Scientist: The target is the substrate-binding domain protein of an ABC-type glycine betaine transport system from Enterobacterales, possibly just one domain of it: MRLTSRLLGLLSATLLFTASVHAAPLILATKSFTEQHILSALTVQYLQKKGFQVQPQTNIATVISRNAMINKQVDMTWEYTGTSLIIFNHIKERMTPEQSYETVKRLDAKHGLVWLKPADMNNTYAFAMQRKRAEDEHINTMTF

The starting binder is a nanobody: EVQLVESGGGLVQAGGSLRLSCVASGIITSNNVMAWYRQPPGNERDWVATIMNGLTEYADSVKGRFTVSRDNAKNTLYLQMNSLEPEDTATYYCWDFKRRIWGQGTLVTVSS

Predicted starting complex, target first:
């Protein structure tokens, strides 16, 4: 009459939580000029503090960067709203910077791209992301 | 696990030519963005060339001397390097944007 010998099959309370594998690095397409390098460095620092891994890929021209984002080979970039408005969306009408940003944001959403604008930046230059990646990583604002 | 393997590096005299290969262990397609980078001794990795759907782009320092191409039937990216100069001395890496992987590199040394 000993009830205690059947409980030695204790828990290898093991492996309860495999260490979370970090998400694949965010690929940031960076153009070659000085402003892009500065914005890239700020973006990397900002997102790394938030726990993301960011890999900048330098000297990616506008057309290849755009197509690479649409087909999920690049996740994000800093871009002029006028480039997307005129070159990619073929809008020839003159617009204010605010109108250009809102128009580009709406039109590029049809291609699976999202535009984010830091609160203190003008509307001529903004951050664009591949939408699925932004949703998966819960990136919906940029504040420096 | 997909890998990229560069080959074709070596020692060459200035004015000479080399052709680098980057063989992918998986299928590459025309819309797969691929690139060549190089790392000179003691320096950061510099962009060389990019290819997608027949569109090619080159760094100013190599334009007119280097040609990037691909053979999708062989899963291979190429870099034809002509009129080599001592400043082209570097380890050359291929990059696959779709798979987000680097190759191991191949060393090119250009002697004067």
């Amino acid at each position: 009459m000993r009830l205690t010998s059947r409980l030695l099959g204790l828990l290898s309370a093991t492996l309860l939580f495999t260490a979370s594998v970090h998400a694949a690095p965010l690929i940031l397409a960076t153009k070659s000029f000085t402003e892009q390098h500065i914005l890239s460095a700020l973006t990397v620092q900002y997102l790394q503090k938030k726990g993301f891994q960011v890999q900048p890929q330098t000297n990616i021209a506008t057309v290849i960067s755009r197509n690479a984002m649409i087909n999920k080979q690049v996740d994000m970039t800093w871009e002029y709203t006028g480039t997307s408005l005129i070159i990619f969306n073929h809008i020839k009408e003159r617009m204010t910077p605010e109108q250009s940003y809102e128009t580009v944001k709406r039109l590029d959403a049809k291609h699976g791209l999202v535009w984010l604008k830091p609160a203190d930046m003008n509307n001529t230059y903004a951050f664009a992301m591949q939408r699925k990646r932004a949703e998966d990583e819960h990136i919906n604002t940029m504040t420096f | 696990e997909v890998q990229l393997v560069e080959s074709g590096g070596g020692l060459v005299q200035a004015g000479g030519s080399l052709r680098l290969s980057c063989v992918a262990s998986g299928i590459i397609t025309s819309n797969n963005v691929m690139a060549w980078y190089r790392q000179p001794p003691g320096n950061e990795r510099d962009w060389v060339a990019t290819i997608m759907n027949g569109l090619t782009e080159y760094a100013d320092s190599v334009k007119g001397r280097f040609t990037v191409s691909r053979d999708n039937a062989k899963n291979t990216l190429y870099l034809q390097m002509n009129s080599l100069e001592p400043e082209d001395t570097a380890t050359y890496y291929c990059w696959d944007f779709k798979r987000r992987i680097w190759g191991q590199g191949t060393l090119v040394t250009v002697s004067s």

Where do they meet, numbering sequentially along each chain?

Colleague: All structures and binding changes here are predictions, not laboratory measurements. The site includes target strand residues Ile27, Gln55 and Gln57, a helix carrying Ile64 and Ala68, and the loop from Lys72 to Asp75. The binder's Val33 and Met52 rest against the helix, Trp95 and Phe97 lie on the strands, and Arg100 reaches the loop.

Scientist: What does the first step, Leu55Val+Arg100Lys in the binder, do?

Colleague: The modelled interaction gets much weaker. Leu55 only grazes target Val63, while Arg100 forms a salt bridge with target Asp75 and hydrogen bonds to the backbone of Pro25 and Lys72. The variant has no reliable pose, and the two effects cannot be separated.

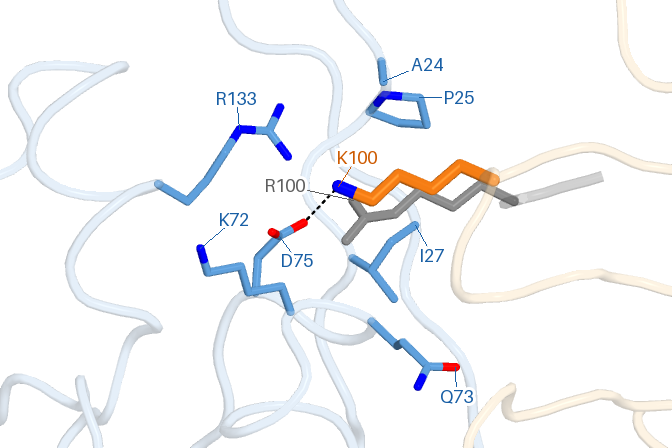
Arg100Lys near Pro25, Lys72 and Asp75, with the old side chain gray, the new one orange and target residues blue. Each close-up shows one of several predicted models, with close polar atoms joined by dashes; the text follows the consensus of the predictions, so the two can differ.

Scientist: And Glu57Leu, in CDR2?

Colleague: It weakens the modelled interaction. Glu57 touches target Ala61 and Ile64 and hydrogen bonds to the Ala61 backbone. Leucine's side chain cannot make that bond, a possible cause, though the variant's placement is uncertain.

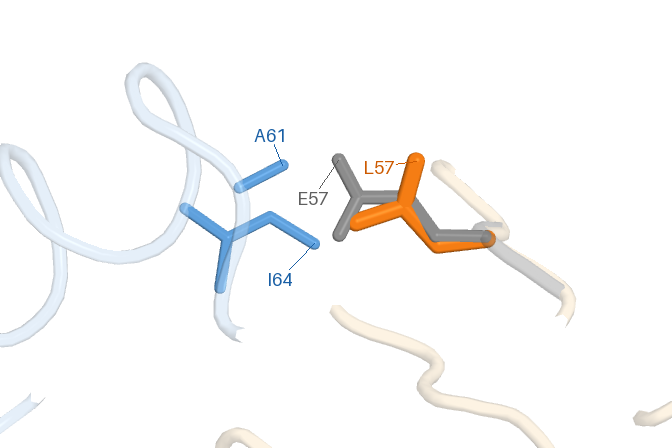
Glu57Leu laid onto the earlier pose, beside target Ala61 and Ile64.

Scientist: What about Val33Met, in CDR1?

Colleague: The modelled interaction gets stronger, and this becomes the working design. Valine sits against target Ile64 and Gln73. Methionine keeps the backbone hydrogen bond to Gln73 and contacts Ile60, Ile64 and Val74, so its longer, flexible chain probably fills this hydrophobic patch better. Binder Met52 also gains target Ala68, while Glu57 loses its hydrogen bond.

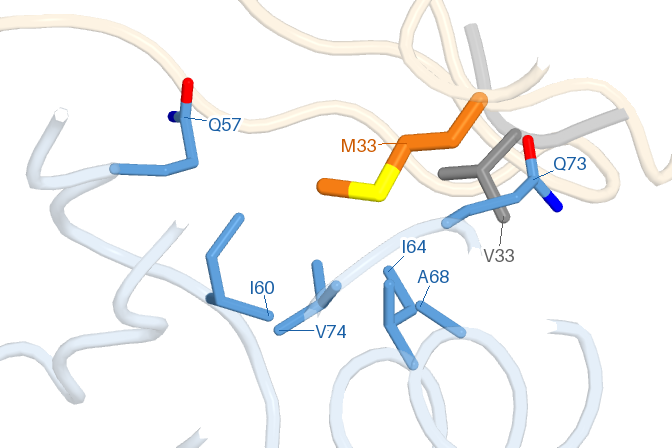
Val33Met among target Ile60, Ile64, Gln73 and Val74.

Scientist: How does Met33Val+Arg100Pro fare?

Colleague: The predicted interaction is far weaker, with no dependable pose. Valine undoes the previous step, and proline cannot supply arginine's salt bridge or hydrogen bonds. Both may contribute.

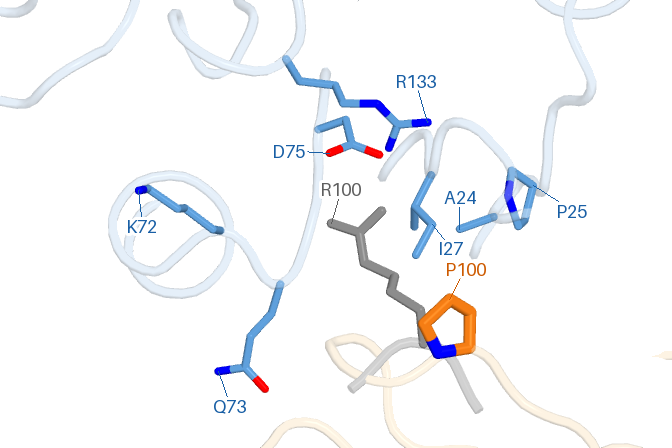
Arg100Pro laid onto the earlier pose, near target Pro25, Lys72 and Asp75.

Scientist: And Trp95Phe+Lys98Arg, in CDR3?

Colleague: Together they strengthen the modelled interaction, and both join the working design. Phe95 keeps tryptophan's contact with target Ile27 but drops Gln55, and Arg98 leans on target Gln73 as lysine does. These contacts don't explain the gain, and neither substitution can take sole credit.

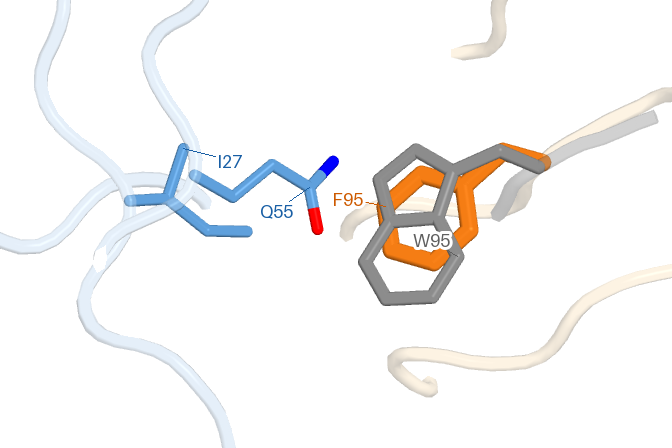
Trp95Phe beside target Ile27 and Gln55.

Scientist: What does Arg100Pro do alone?

Colleague: It makes the modelled interaction much weaker. Arg100 touches target Ile27, bonds to the Lys72 backbone and pairs with Asp75. Proline lacks that polar chemistry and may distort the loop, but there is no trustworthy pose to inspect.

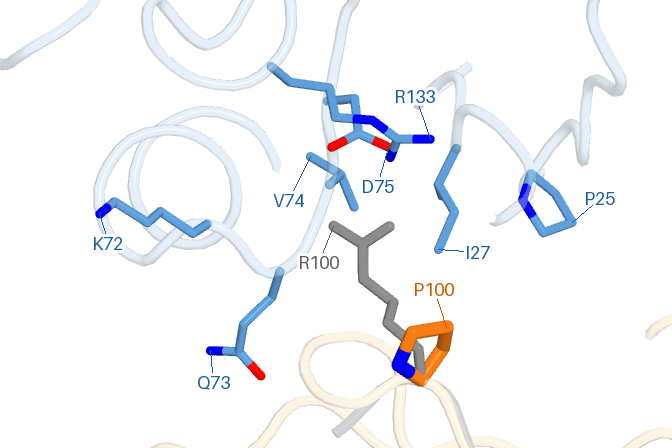
Arg100Pro overlaid on the earlier pose, with target Ile27, Lys72 and Asp75.

Scientist: And Arg100Lys alone?

Colleague: The modelled interaction gets weaker. Lysine keeps the contact with target Ile27 and the Asp75 salt bridge, and like arginine sits near the target's positive Arg133. It loses the hydrogen bond to the Lys72 backbone, suggesting that arginine's branched, donor-rich tip matters beyond its charge.

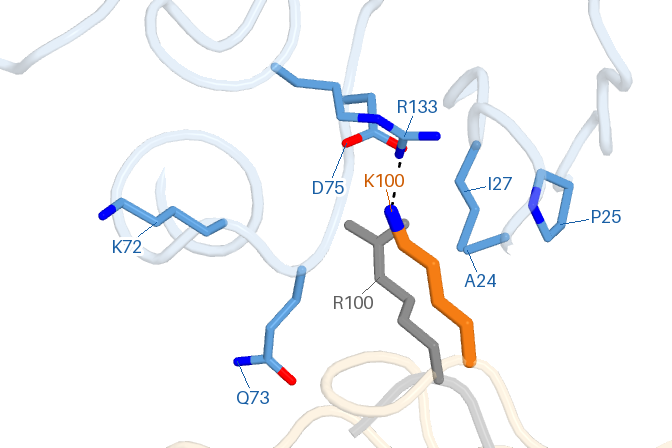
Arg100Lys near target Ile27, Lys72, Asp75 and Arg133.

Scientist: What happens with Arg98Asn?

Colleague: That step weakens the predicted interaction. Both residues touch target Gln73, and binder Asn31 even gains a hydrogen bond to target Asn71. Lost length or charge might matter, but the contacts give no clear reason.

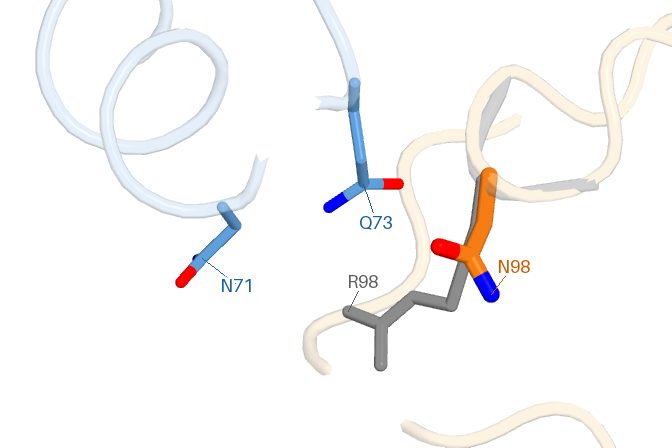
Arg98Asn with target Asn71 and Gln73.

Scientist: How about Asn32Thr+Phe95Ile?

Colleague: The modelled interaction becomes far weaker. Binder position 32 just brushes target Gln73 either way. Ile95 loses phenylalanine's packing against target Ile27 and scarcely reaches Gln55. Losing the ring is a plausible cause, despite new contacts from binder Met33 and Glu57, but this step doesn't isolate it.

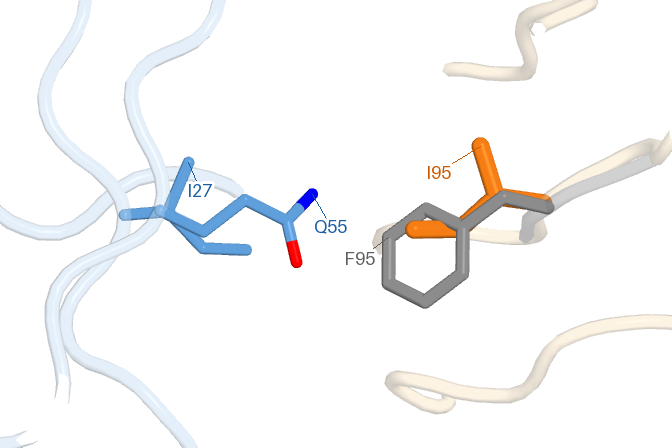
Phe95Ile beside target Ile27 and Gln55.

Scientist: And Arg100Met?

Colleague: A much weaker modelled interaction results, without a reliable pose. Methionine is long but neutral, so it presumably cannot replace arginine's bonds to target Asp75 and the Lys72 backbone.

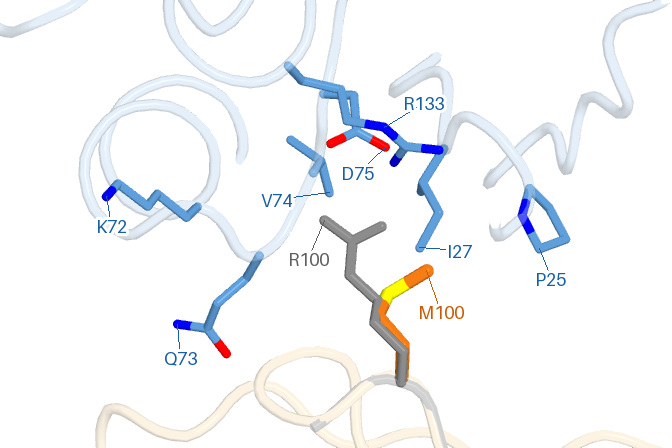
Arg100Met laid onto the earlier pose, near target Ile27, Lys72 and Asp75.

Scientist: What does Met33Ala do?

Colleague: The predicted interaction weakens. The backbone hydrogen bond to target Gln73 survives, but packing against Ile60, Ile64 and Val74 disappears. A methyl group seems too short to reach that patch.

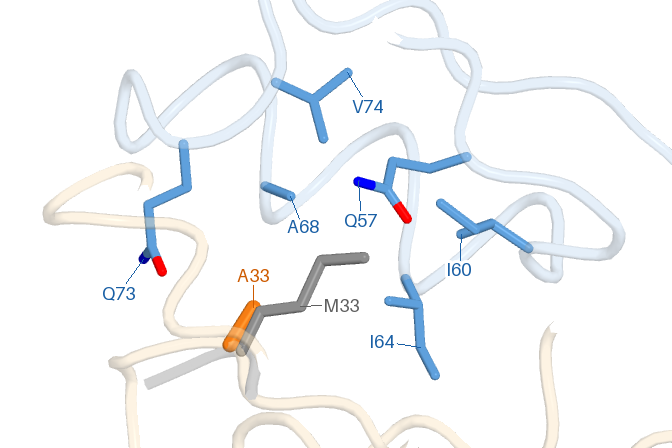
Met33Ala among target Ile60, Ile64, Gln73 and Val74.

Scientist: And Met33Leu?

Colleague: The modelled interaction stays about the same, so Met33 remains. Leucine keeps the backbone bond and lies against target Ile64 and Gln73, giving up Ile60 and Val74. A sizeable hydrophobic chain may be enough, although valine touches the same residues, so contacts alone don't explain it.

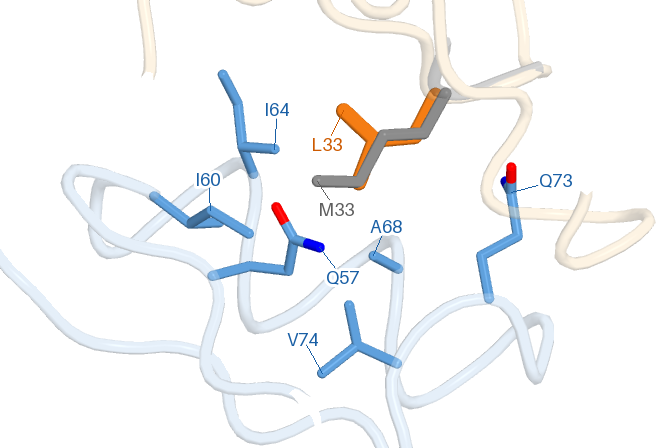
Met33Leu with target Ile60, Ile64, Gln73 and Val74.

Scientist: What about Phe97Pro, in CDR3?

Colleague: The modelled interaction gets far weaker. Phe97 covers target Ile27, Gln57 and Gln73. Proline offers less surface and restricts the backbone, which may reshape CDR3, though the variant cannot be placed with confidence.

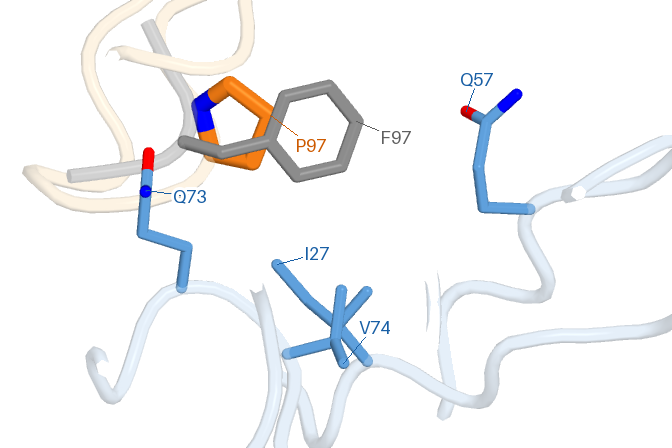
Phe97Pro overlaid on the earlier pose, beside target Ile27, Gln57 and Gln73.

Scientist: How does Glu57Leu fare in this working design?

Colleague: Here the predicted interaction is much weaker. Glu57 only skims target Asn59 and Ala61, whereas Leu57 meets target Ile38 and Ala41 in a different pose. With no hydrogen bond to lose here, that bond cannot explain both leucine results. A polar residue may simply suit this edge better.

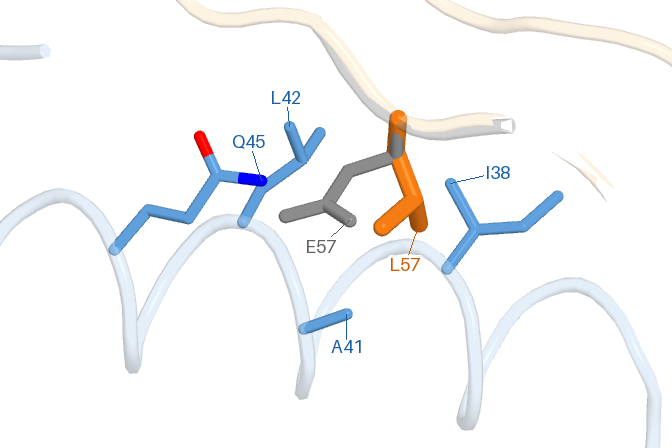
Glu57Leu near target Ile38 and Ala41, with the old binder laid onto the new pose.

Scientist: And Phe97Ile?

Colleague: This strengthens the modelled interaction and enters the working design. Ile97 keeps target Gln57 but releases Ile27 and Gln73, and the pose shifts. Binder Met33 trades target Ile64 and Val74 for Ala68 and Gln73, and binder Met52 gains Asn71. Arg98 now makes the bonds to target Asp75 and the Lys72 backbone, while Arg100 hydrogen bonds to Gln57. The gain may come from this wider rearrangement.

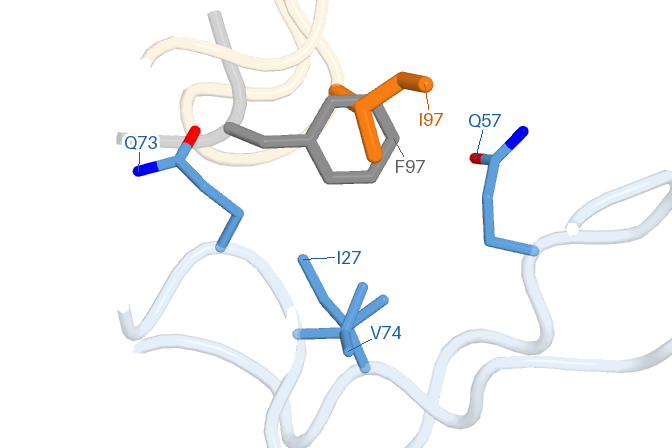
Phe97Ile beside target Ile27, Gln57, Gln73 and Val74.

Scientist: What does Asn32Thr do alone?

Colleague: The modelled interaction is essentially unchanged, and Asn32 stays. Either residue only grazes target Gln73. That points toward Phe95Ile as the cause of the earlier paired loss, though the pose has since shifted.

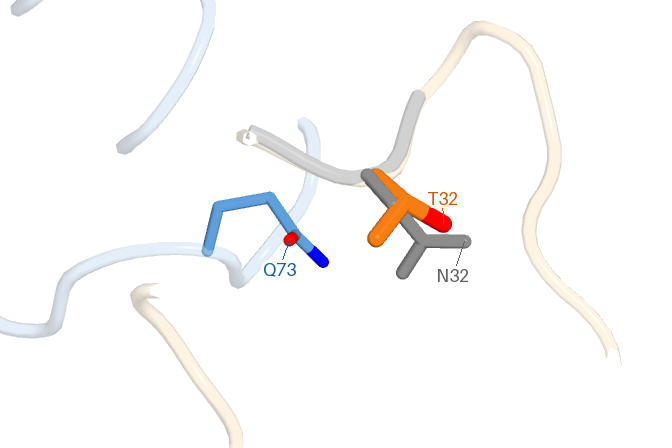
Asn32Thr next to target Gln73.

Scientist: And Asn32Thr+Asn53Gly?

Colleague: The predicted interaction holds roughly level, and neither is kept. Position 32 still brushes target Gln73. Binder Asn53 lightly touches target Asn67 and Asn71, while glycine makes no steady contact. There may be little to lose, or a new hydrogen bond from binder Asn31 to Asn71 may compensate.

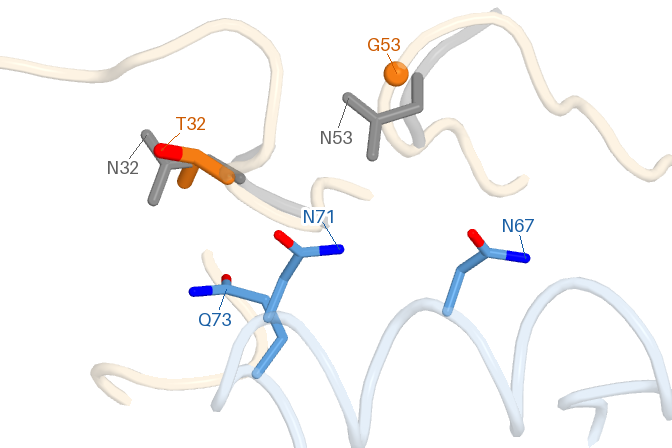
Asn32Thr+Asn53Gly with target Asn67, Asn71 and Gln73.

Scientist: What about Arg100Lys in this pose?

Colleague: The modelled interaction gets weaker. Both residues touch target Ile27, but lysine hydrogen bonds to Gln55 in place of Gln57. Again it fails to reproduce arginine's hydrogen bond, which may explain the loss.

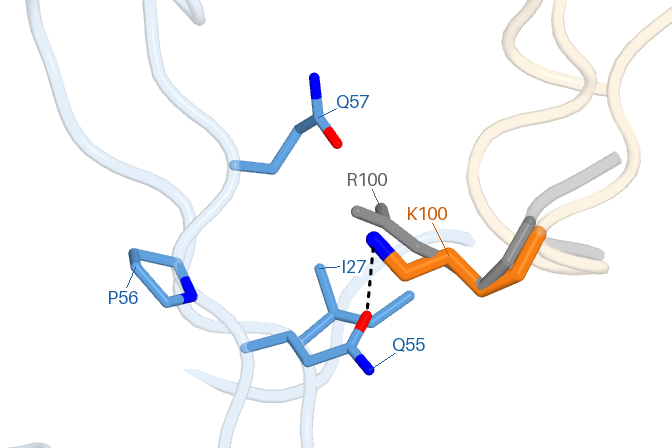
Arg100Lys near target Ile27, Gln55 and Gln57.

Scientist: Which design comes out best overall?

Colleague: The one carrying Val33Met+Trp95Phe+Phe97Ile+Lys98Arg. Its modelled interaction is much stronger than the starting design's, and its interface is confidently predicted: EVQLVESGGGLVQAGGSLRLSCVASGIITSNNMMAWYRQPPGNERDWVATIMNGLTEYADSVKGRFTVSRDNAKNTLYLQMNSLEPEDTATYYCFDIRRRIWGQGTLVTVSS

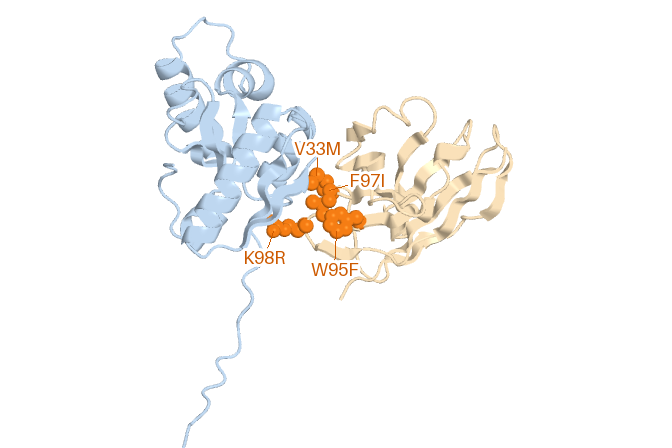
The final complex, with the target pale blue, the binder pale orange and side chains that differ from the start as orange spheres.

Scientist: So what does this target want from a binder?

Colleague: The predictions favor a sizeable hydrophobic side chain at binder position 33, methionine or leucine, between the target's helix and Gln73. In CDR3 they favor isoleucine at 97 against target Gln57, probably an aromatic ring at 95, and arginines at 98 and 100. In the final pose, Arg98 serves target Asp75 and the Pro25 and Lys72 backbone, while Arg100 serves Ile27 and Gln57. Binder Met52, Leu55 and Glu57 line the helix, and framework Tyr37 and Trp47 meet target Gln57 and Asn59, though of these only Glu57 is varied alone. The predictions disfavor proline at 97 or 100, lysine or methionine at 100, asparagine at 98, leucine at 57, and short side chains at 33.